# Nanobody designs against PTS sugar transporter subunit IIA

Target, PTS sugar transporter subunit IIA from Microbacterium: MTVILSPLVGVVLPLADVPDQLFAQGAMGPGVAVEPPLEIVDVVSPVEGTLLQVFPHAFVVVTDEGVGVLVHLGLDTVQLQGEGFTPYAAKGDRVAAGTPVIAYDVPAIRAAGLASVVPVVVLERSADDVSLHAAEGAEITPGTPLLSV

Starting nanobody, numbered sequentially along its chain: QVQLVESGGGLVQAGGSLRLSCAASGRTFRITAMGWFRQAPGKEREFVAAINRVLGVAYYADSVKGRFTISRDNAKNTVYLQMNSLKPEDTAVYYCAATRRFIGDDFDLAEEFYWGQGTQVTVSS

The two are predicted to dock like this:
Amino acid sequence: MTVILSPLVGVVLPLADVPDQLFAQGAMGPGVAVEPPLEIVDVVSPVEGTLLQVFPHAFVVVTDEGVGVLVHLGLDTVQLQGEGFTPYAAKGDRVAAGTPVIAYDVPAIRAAGLASVVPVVVLERSADDVSLHAAEGAEITPGTPLLSV
Amino acid sequence: QVQLVESGGGLVQAGGSLRLSCAASGRTFRITAMGWFRQAPGKEREFVAAINRVLGVAYYADSVKGRFTISRDNAKNTVYLQMNSLKPEDTAVYYCAATRRFIGDDFDLAEEFYWGQGTQVTVSS
């Protein structure tokens, strides 16, 4: 069993409520989303593992057991070309759960007219493989159990 | 169960531009990335460009960086390749490819790709 911790502060909402059809329909995998407050927040690794990828607007961390977790900061935020995001870590880095990965300037994303919600998805798994540990609408902080696989 | 249809190829003079399109149909739900390969006569098929559909991150072969731009329209299940400053060595059949695997910056070669039938691009001097 792999416990996936919340990578940021915010309010939990169902993945199905994310206004992006690929996330909402589970194209990347099952999971949940977190809506951060309107402030700059640190986004941390939800698990211990290796950073398979780090982009300004998203990262993938993979555990030693092969569980991949995608954390995607906002929607369509690749179009900002890194504006509003400051990476702390790089592809290939080994991280503990709670290690800062990206500083997320939520006000900047919202000022650009983009959604700030953060999908947290478990790659290459079915919904039946994943359990939610946080209630819809709950406030959550980094390090609190969000999902398990 | 996924069909890829390329369009937009043709004959163009060196220095010119073309825009290729590739539309995916069928069971496209799990297609996570799409891209382009090309094959010139007597040469091996080579990677050109790819884009992740969700992340929107684009990747390019060194030979085309700065000249080609890949983009996507997820609502239409379509990717585009804008080819500028074309050179005679860009002459090839361009194949659209799609994959169901999440791939970081290494568009995974050969595994579980769906392929289009190709579109000819010819760049004359």

All structures and outcomes here were predicted rather than measured, and real binding may differ.

## CDR1 and CDR2

The first design put threonine in place of the binder's Phe29, which grazed the target's Gln25 and Ala27, and tryptophan in place of Tyr59, which grazed the target's Phe55. Due to these swaps, the predicted interaction was reinforced, and the design became the current lead. Thr29 stayed peripheral, while Trp59 packed against Phe55, although the binder's Phe102 lost its packing. The larger aromatic surface may have helped, but neither swap was tested alone.

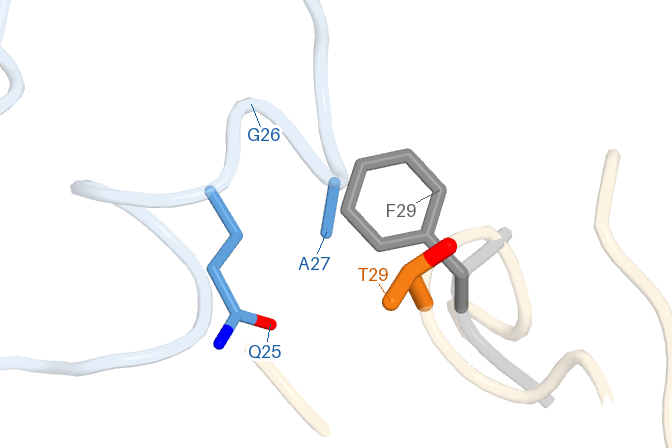
Threonine in place of Phe29 near the target's Gln25 and Ala27, with the old side chain gray, the new one orange and target residues blue. The close-ups each come from a single predicted structure, whose polar contacts are dashed; the text counts only contacts that most of the models share.

Next came glutamine in place of the binder's Leu55, which lay against the target's Leu70 and His72 and hydrogen-bonded through its backbone to His57. Introducing it sharply lowered predicted affinity. No reliable binding pose emerged, perhaps because a polar amide suited this largely hydrophobic spot poorly.

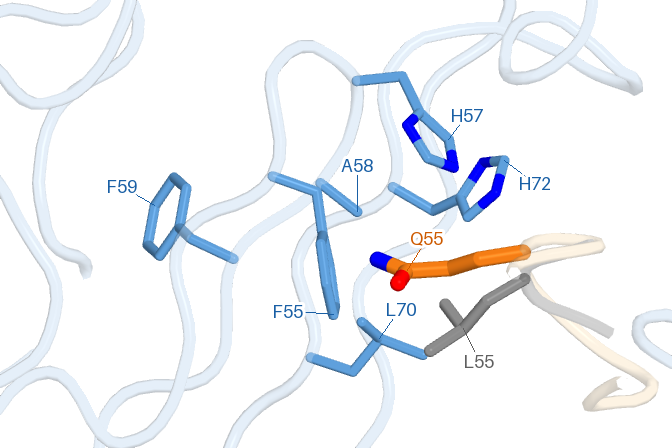
Glutamine in place of Leu55, overlaid on the earlier pose near the target's His57, Leu70 and His72.

Another design combined valine in place of Leu55 with threonine in place of Val54, which nestled against the target's Leu22, Phe23 and Met28. This variant's predicted affinity was far below the current lead's. The binder docked differently, with both new residues against the target's Ala108 and Thr54 hydrogen-bonded to the target's Asp105. Changing two neighbouring hydrophobic residues probably weakened the original anchorage.

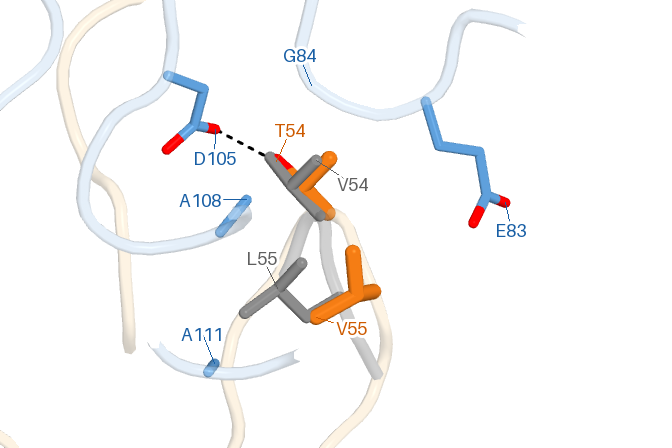
Threonine and valine in place of Val54 and Leu55 near the target's Asp105 and Ala108, with the old binder overlaid on the new pose.

Isoleucine was tried in place of the binder's Arg53, which rested on the target's Leu22. Once this swap was made, the binder was expected to grip far more loosely than the current lead. Ile53 hardly reached Leu22, and despite gains elsewhere, the binder's Arg72 lost a salt bridge to the target's Asp76. Arginine's reach may have mattered more than added hydrophobicity.

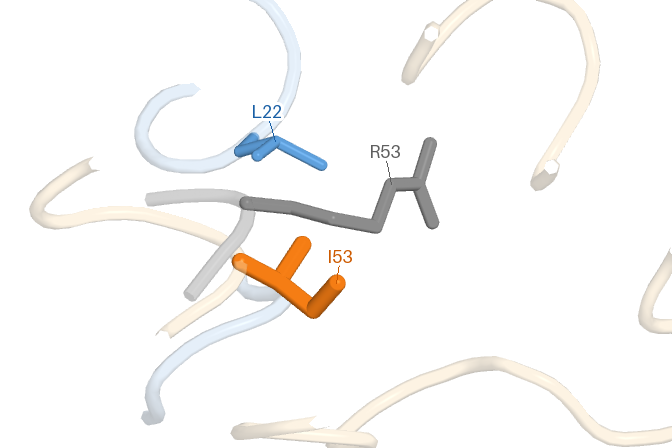
Isoleucine in place of Arg53 beside the target's Leu22.

Serine then went in place of the binder's Gly56, which skimmed the target's Val78. Due to this swap, the modelled interaction was undermined. Ser56 packed against Val78, but the binder's Leu55 came off the target's Leu70. The loop may have needed glycine's small size or backbone freedom to seat its neighbour.

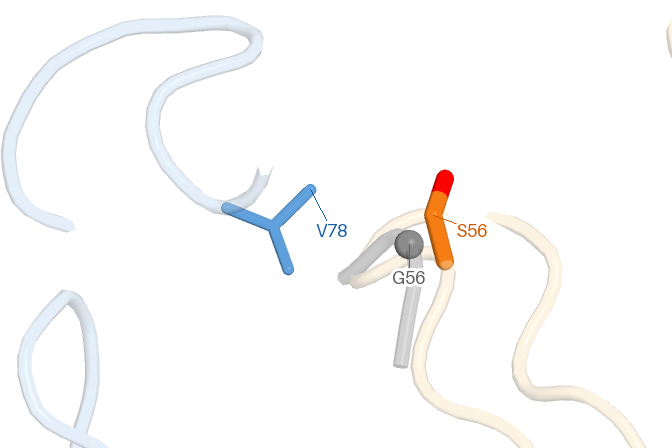
Serine in place of Gly56 beside the target's Val78.

## CDR3 and the neighbouring loops

Aspartate was placed where the binder's Ile103 leaned on the target's Leu123. Introducing it greatly reduced predicted affinity and left no dependable pose. A negative charge was probably unwelcome between a hydrophobic leucine and the target's acidic Glu124.

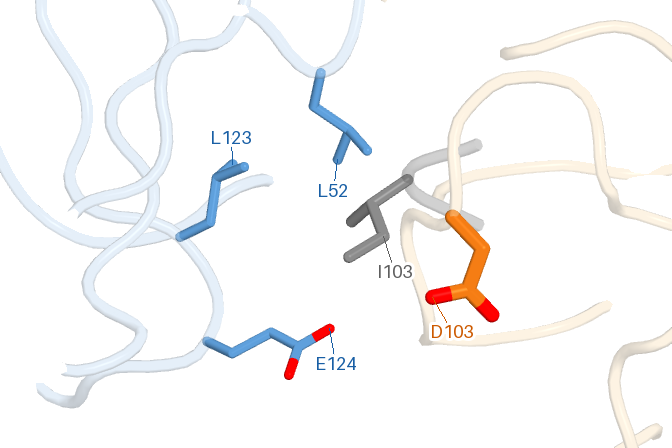
Aspartate in place of Ile103 near the target's Leu52, Leu123 and Glu124.

The next design had phenylalanine in place of both Ile103 and the binder's Thr32, which touched the target's Met28. Computed affinity for this variant was much lower than for the current lead. Phe32 still met Met28, but Phe103 found no lasting contact, and the binder's Val54 and Leu55 each lost some packing. Either ring may have been too bulky.

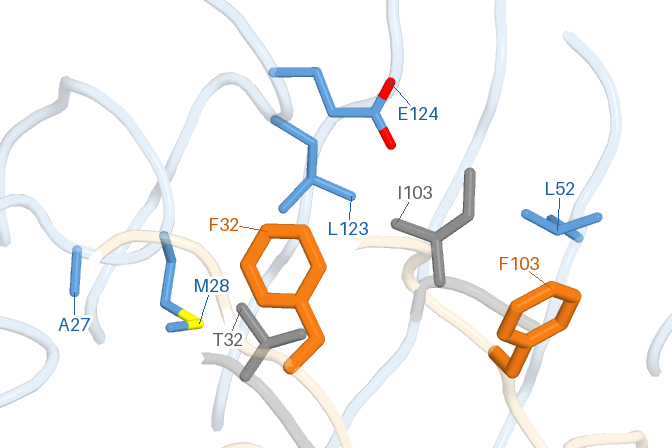
Phenylalanine in place of Thr32 and Ile103 near the target's Met28 and Leu123.

Glycine in place of the binder's Phe102, which had no stable contact in the current lead, was paired with serine in place of Gly104, which brushed the target's Gln53. Once both were in, the predicted grip was looser. Gly102 only grazed the target's Met28, and Ser104 stayed at the edge of Gln53. The contacts offered little explanation, though losing the ring removed any chance of its earlier packing.

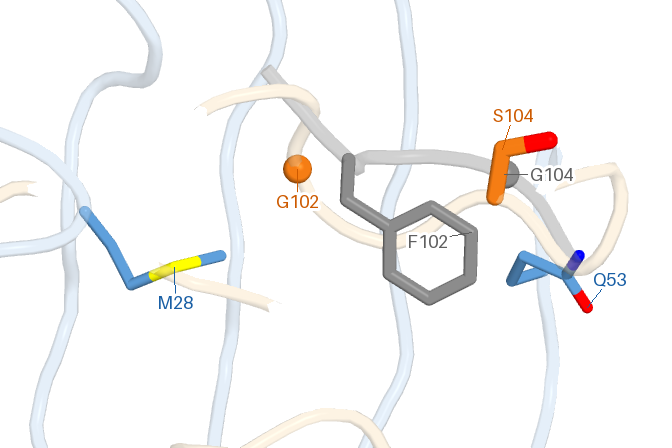
Glycine and serine in place of Phe102 and Gly104 near the target's Met28 and Gln53.

Another design put leucine in place of Thr32, on the target's Met28, and tryptophan in place of Leu55, on the target's Leu70 and His72. Due to this pair, the predicted interaction was severely undermined. No trustworthy pose was found. Crowding was plausible, though it could not be traced to either swap.

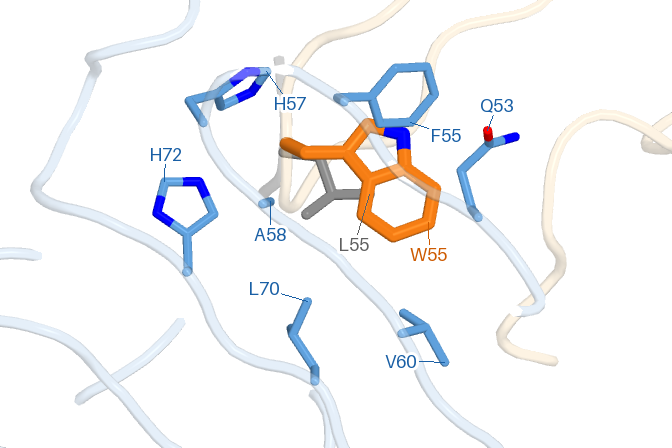
Tryptophan in place of Leu55 near the target's Phe55, His57, Leu70 and His72.

Valine was then tried in place of Ile103, the binder residue resting on the target's Leu123. Introducing it raised predicted affinity, and this design became the current lead. Val103 made no steady contact itself, but the adjacent Phe102 now packed against the target's Met28, Leu52 and Val60. A smaller, still nonpolar neighbour apparently let the ring settle in.

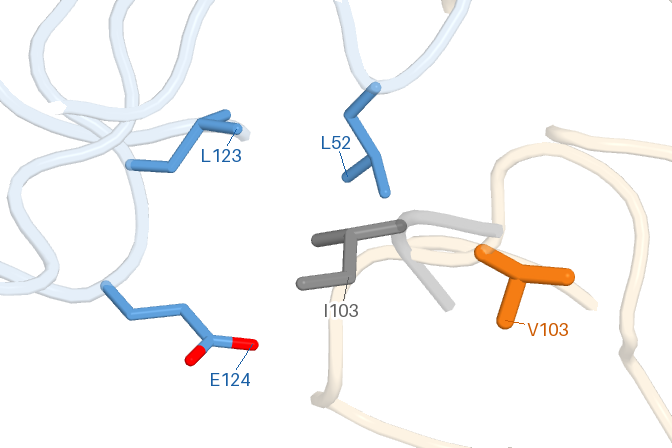
Valine in place of Ile103 near the target's Leu52, Leu123 and Glu124.

Proline went in place of the binder's Arg30, which lightly touched the target's Gly26, Ala27 and Arg125. The variant had lower predicted affinity than the current lead. Pro30 grazed only Ala27, and although new contacts appeared elsewhere, the binder's Phe102 left the target's Leu52. Proline's rigidity may have shifted the loops.

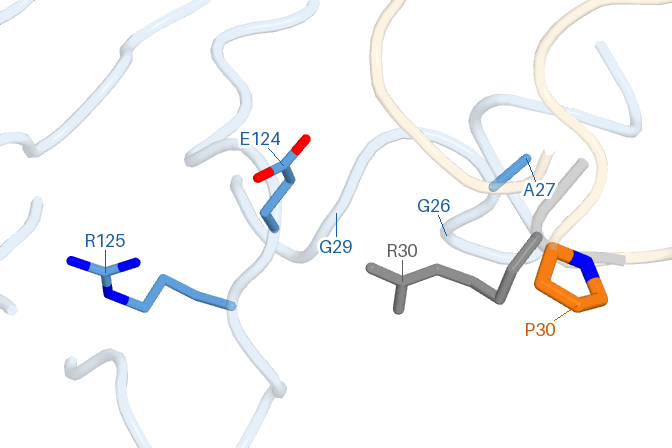
Proline in place of Arg30 near the target's Gly26, Ala27 and Arg125.

## The loops around the target's Gln53 and Phe55

In the current lead, the binder's Leu55 packed against the target's Phe55 and Leu70 and bonded to His57, while Gly104 skimmed the target's Gln53 and Phe55. With proline in place of Leu55 and asparagine in place of Gly104, the binder was expected to hold on far more loosely. The pose changed, and neither new residue kept a contact. Proline lacks a backbone NH and restricts loop shape, which may have disrupted the His57 bond, though asparagine could also have contributed.

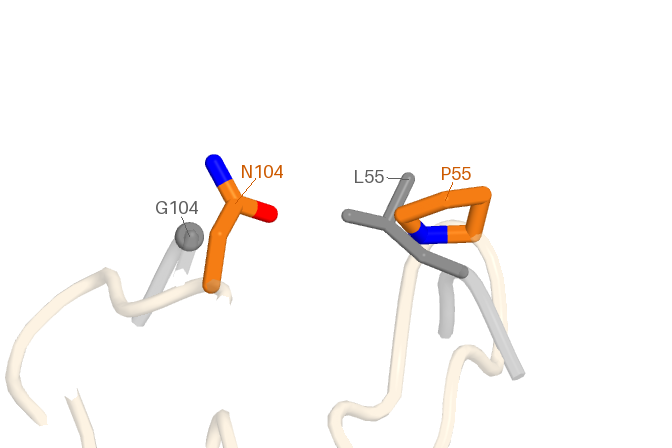
Proline and asparagine in place of Leu55 and Gly104, with the old binder overlaid on the new pose and no target residue close enough to draw.

The following design had tryptophan in place of Phe102 and valine in place of Ala110. The binder's Phe102 had lain against the target's Met28, Leu52, Val60 and Leu123, with a backbone hydrogen bond to Glu124, whereas Ala110 had no steady contact. Due to these swaps, the predicted interaction was strengthened, and both were carried into the new lead.

Trp102 gave up Leu52 but kept the rest, added packing on the target's Leu70 and Glu124, and hydrogen-bonded to Gln53. The binder's Trp59 regained the target's Phe55, while its Val54, Leu55 and Asn74 lost some packing. An indole offers both a broad face and a hydrogen-bond donor, a plausible explanation, although Val110, still away from the target, was never tested separately.

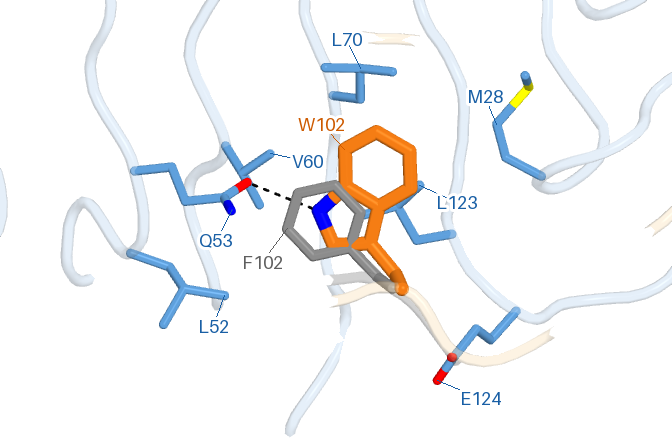
Tryptophan in place of Phe102 among the target's Met28, Gln53, Val60, Leu70, Leu123 and Glu124.

Valine in place of Leu55, which now touched the target's Phe55 and His57, came with glutamine in place of Arg101, which formed a salt bridge with the target's Glu124. Introducing both lowered predicted affinity. Val55 kept those contacts and added the target's His72, but Gln101 made none, and the binder's Thr32, Trp59 and Trp102 lost packing. The missing charge pair was a likely contributor, though not an isolated one.

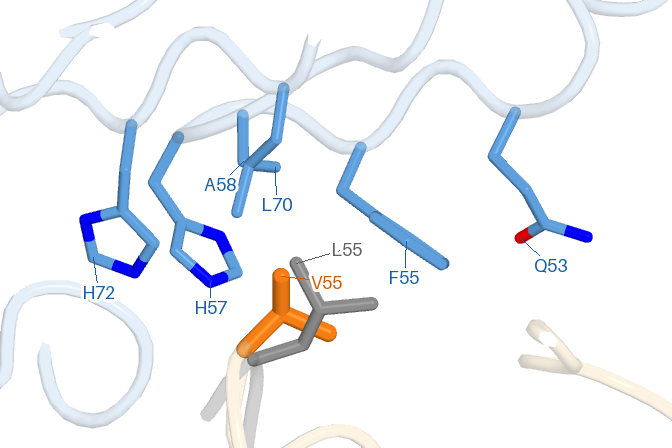
Valine in place of Leu55 near the target's Phe55, His57 and His72.

## CDR2 and the target's Leu22 to Met28 stretch

Serine was tried in place of the binder's Val54, which sat against the target's Phe23 and Met28. This variant's modelled affinity fell far short of the current lead's. Ser54 kept both contacts and even added a backbone hydrogen bond with the target's His72, so contacts alone did not explain the drop. Burying a hydroxyl against these nonpolar residues was probably costly.

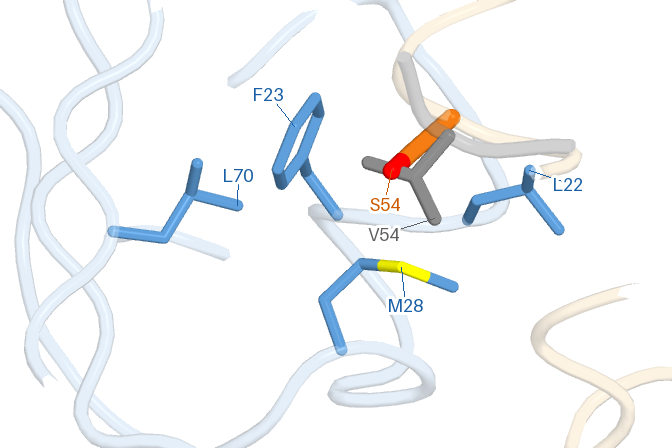
Serine in place of Val54 beside the target's Phe23 and Met28.

Leucine in place of Gly56, at the fringe of the target's Val78, was combined with phenylalanine in place of the binder's Asp105, which formed a salt bridge with the target's Lys91. Once these swaps were made, the expected grip was much looser than the current lead's. Leu56 packed against Val78 and Phe105 against the target's Phe55. The extra hydrophobic contact apparently could not offset losing the salt bridge, the glycine, or both.

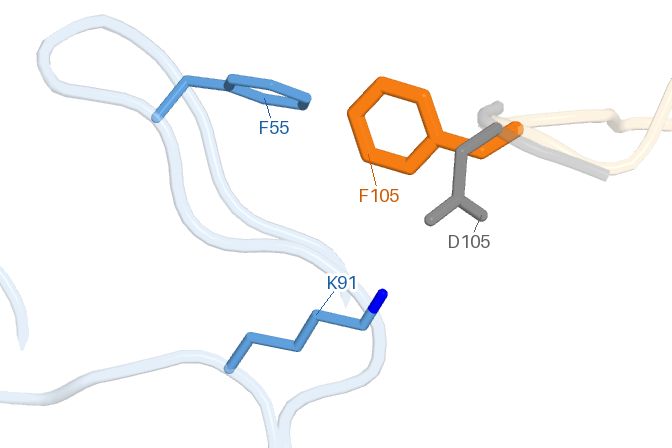
Phenylalanine in place of the binder's Asp105 near the target's Phe55 and Lys91.

Arginine went in place of the binder's Thr29, which brushed the target's Gln25 and Ala27, and glutamine in place of Arg53, which rested on the target's Leu22. Due to this pair, the computed interaction was weakened. Arg29 hydrogen-bonded to the backbone of Gln25, but Gln53 of the binder hardly reached Leu22. As with isoleucine earlier, the shorter side chain may have been the problem.

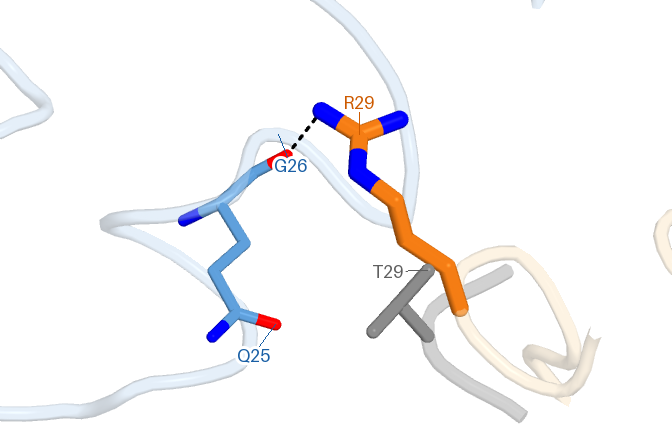
Arginine in place of Thr29 near the target's Gln25 and Gly26.

## What the target wants from a binder

The best design carried Thr29, Trp59, Trp102, Val103 and Val110. It was predicted to bind far better than the starting nanobody, with a confidently modelled interface.

Final sequence: QVQLVESGGGLVQAGGSLRLSCAASGRTTRITAMGWFRQAPGKEREFVAAINRVLGVAWYADSVKGRFTISRDNAKNTVYLQMNSLKPEDTAVYYCAATRRWVGDDFDLVEEFYWGQGTQVTVSS

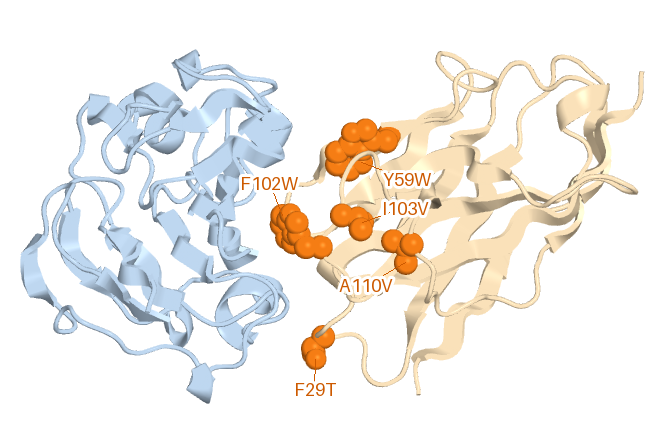
The final complex, with the target pale blue, the binder pale orange and the changed side chains as orange spheres.

The predictions favored a hydrophobic centre bordered by charge pairs. Binder position 102 suited a large aromatic, with tryptophan spanning the target's Met28, Val60, Leu70 and Leu123 and bonding to Gln53, next to a small nonpolar residue at binder position 103. In CDR2, they favored long Arg53 on the target's Leu22, Val54 on Phe23 and Met28, Leu55 with its backbone bond to His57, and glycine at 56. The binder's Val57 and Trp59 covered the target's Phe55, and its Thr32 touched Met28. At the edges, the binder's Arg101 and Asp105 paired with the target's Glu124 and Lys91.

The predictions disfavored polar side chains at binder positions 54 and 55, a negative charge at 103 and proline at 30. On the weaker evidence of paired swaps, they also argued against added bulk at 32, 55 or 103 and against giving up either salt bridge.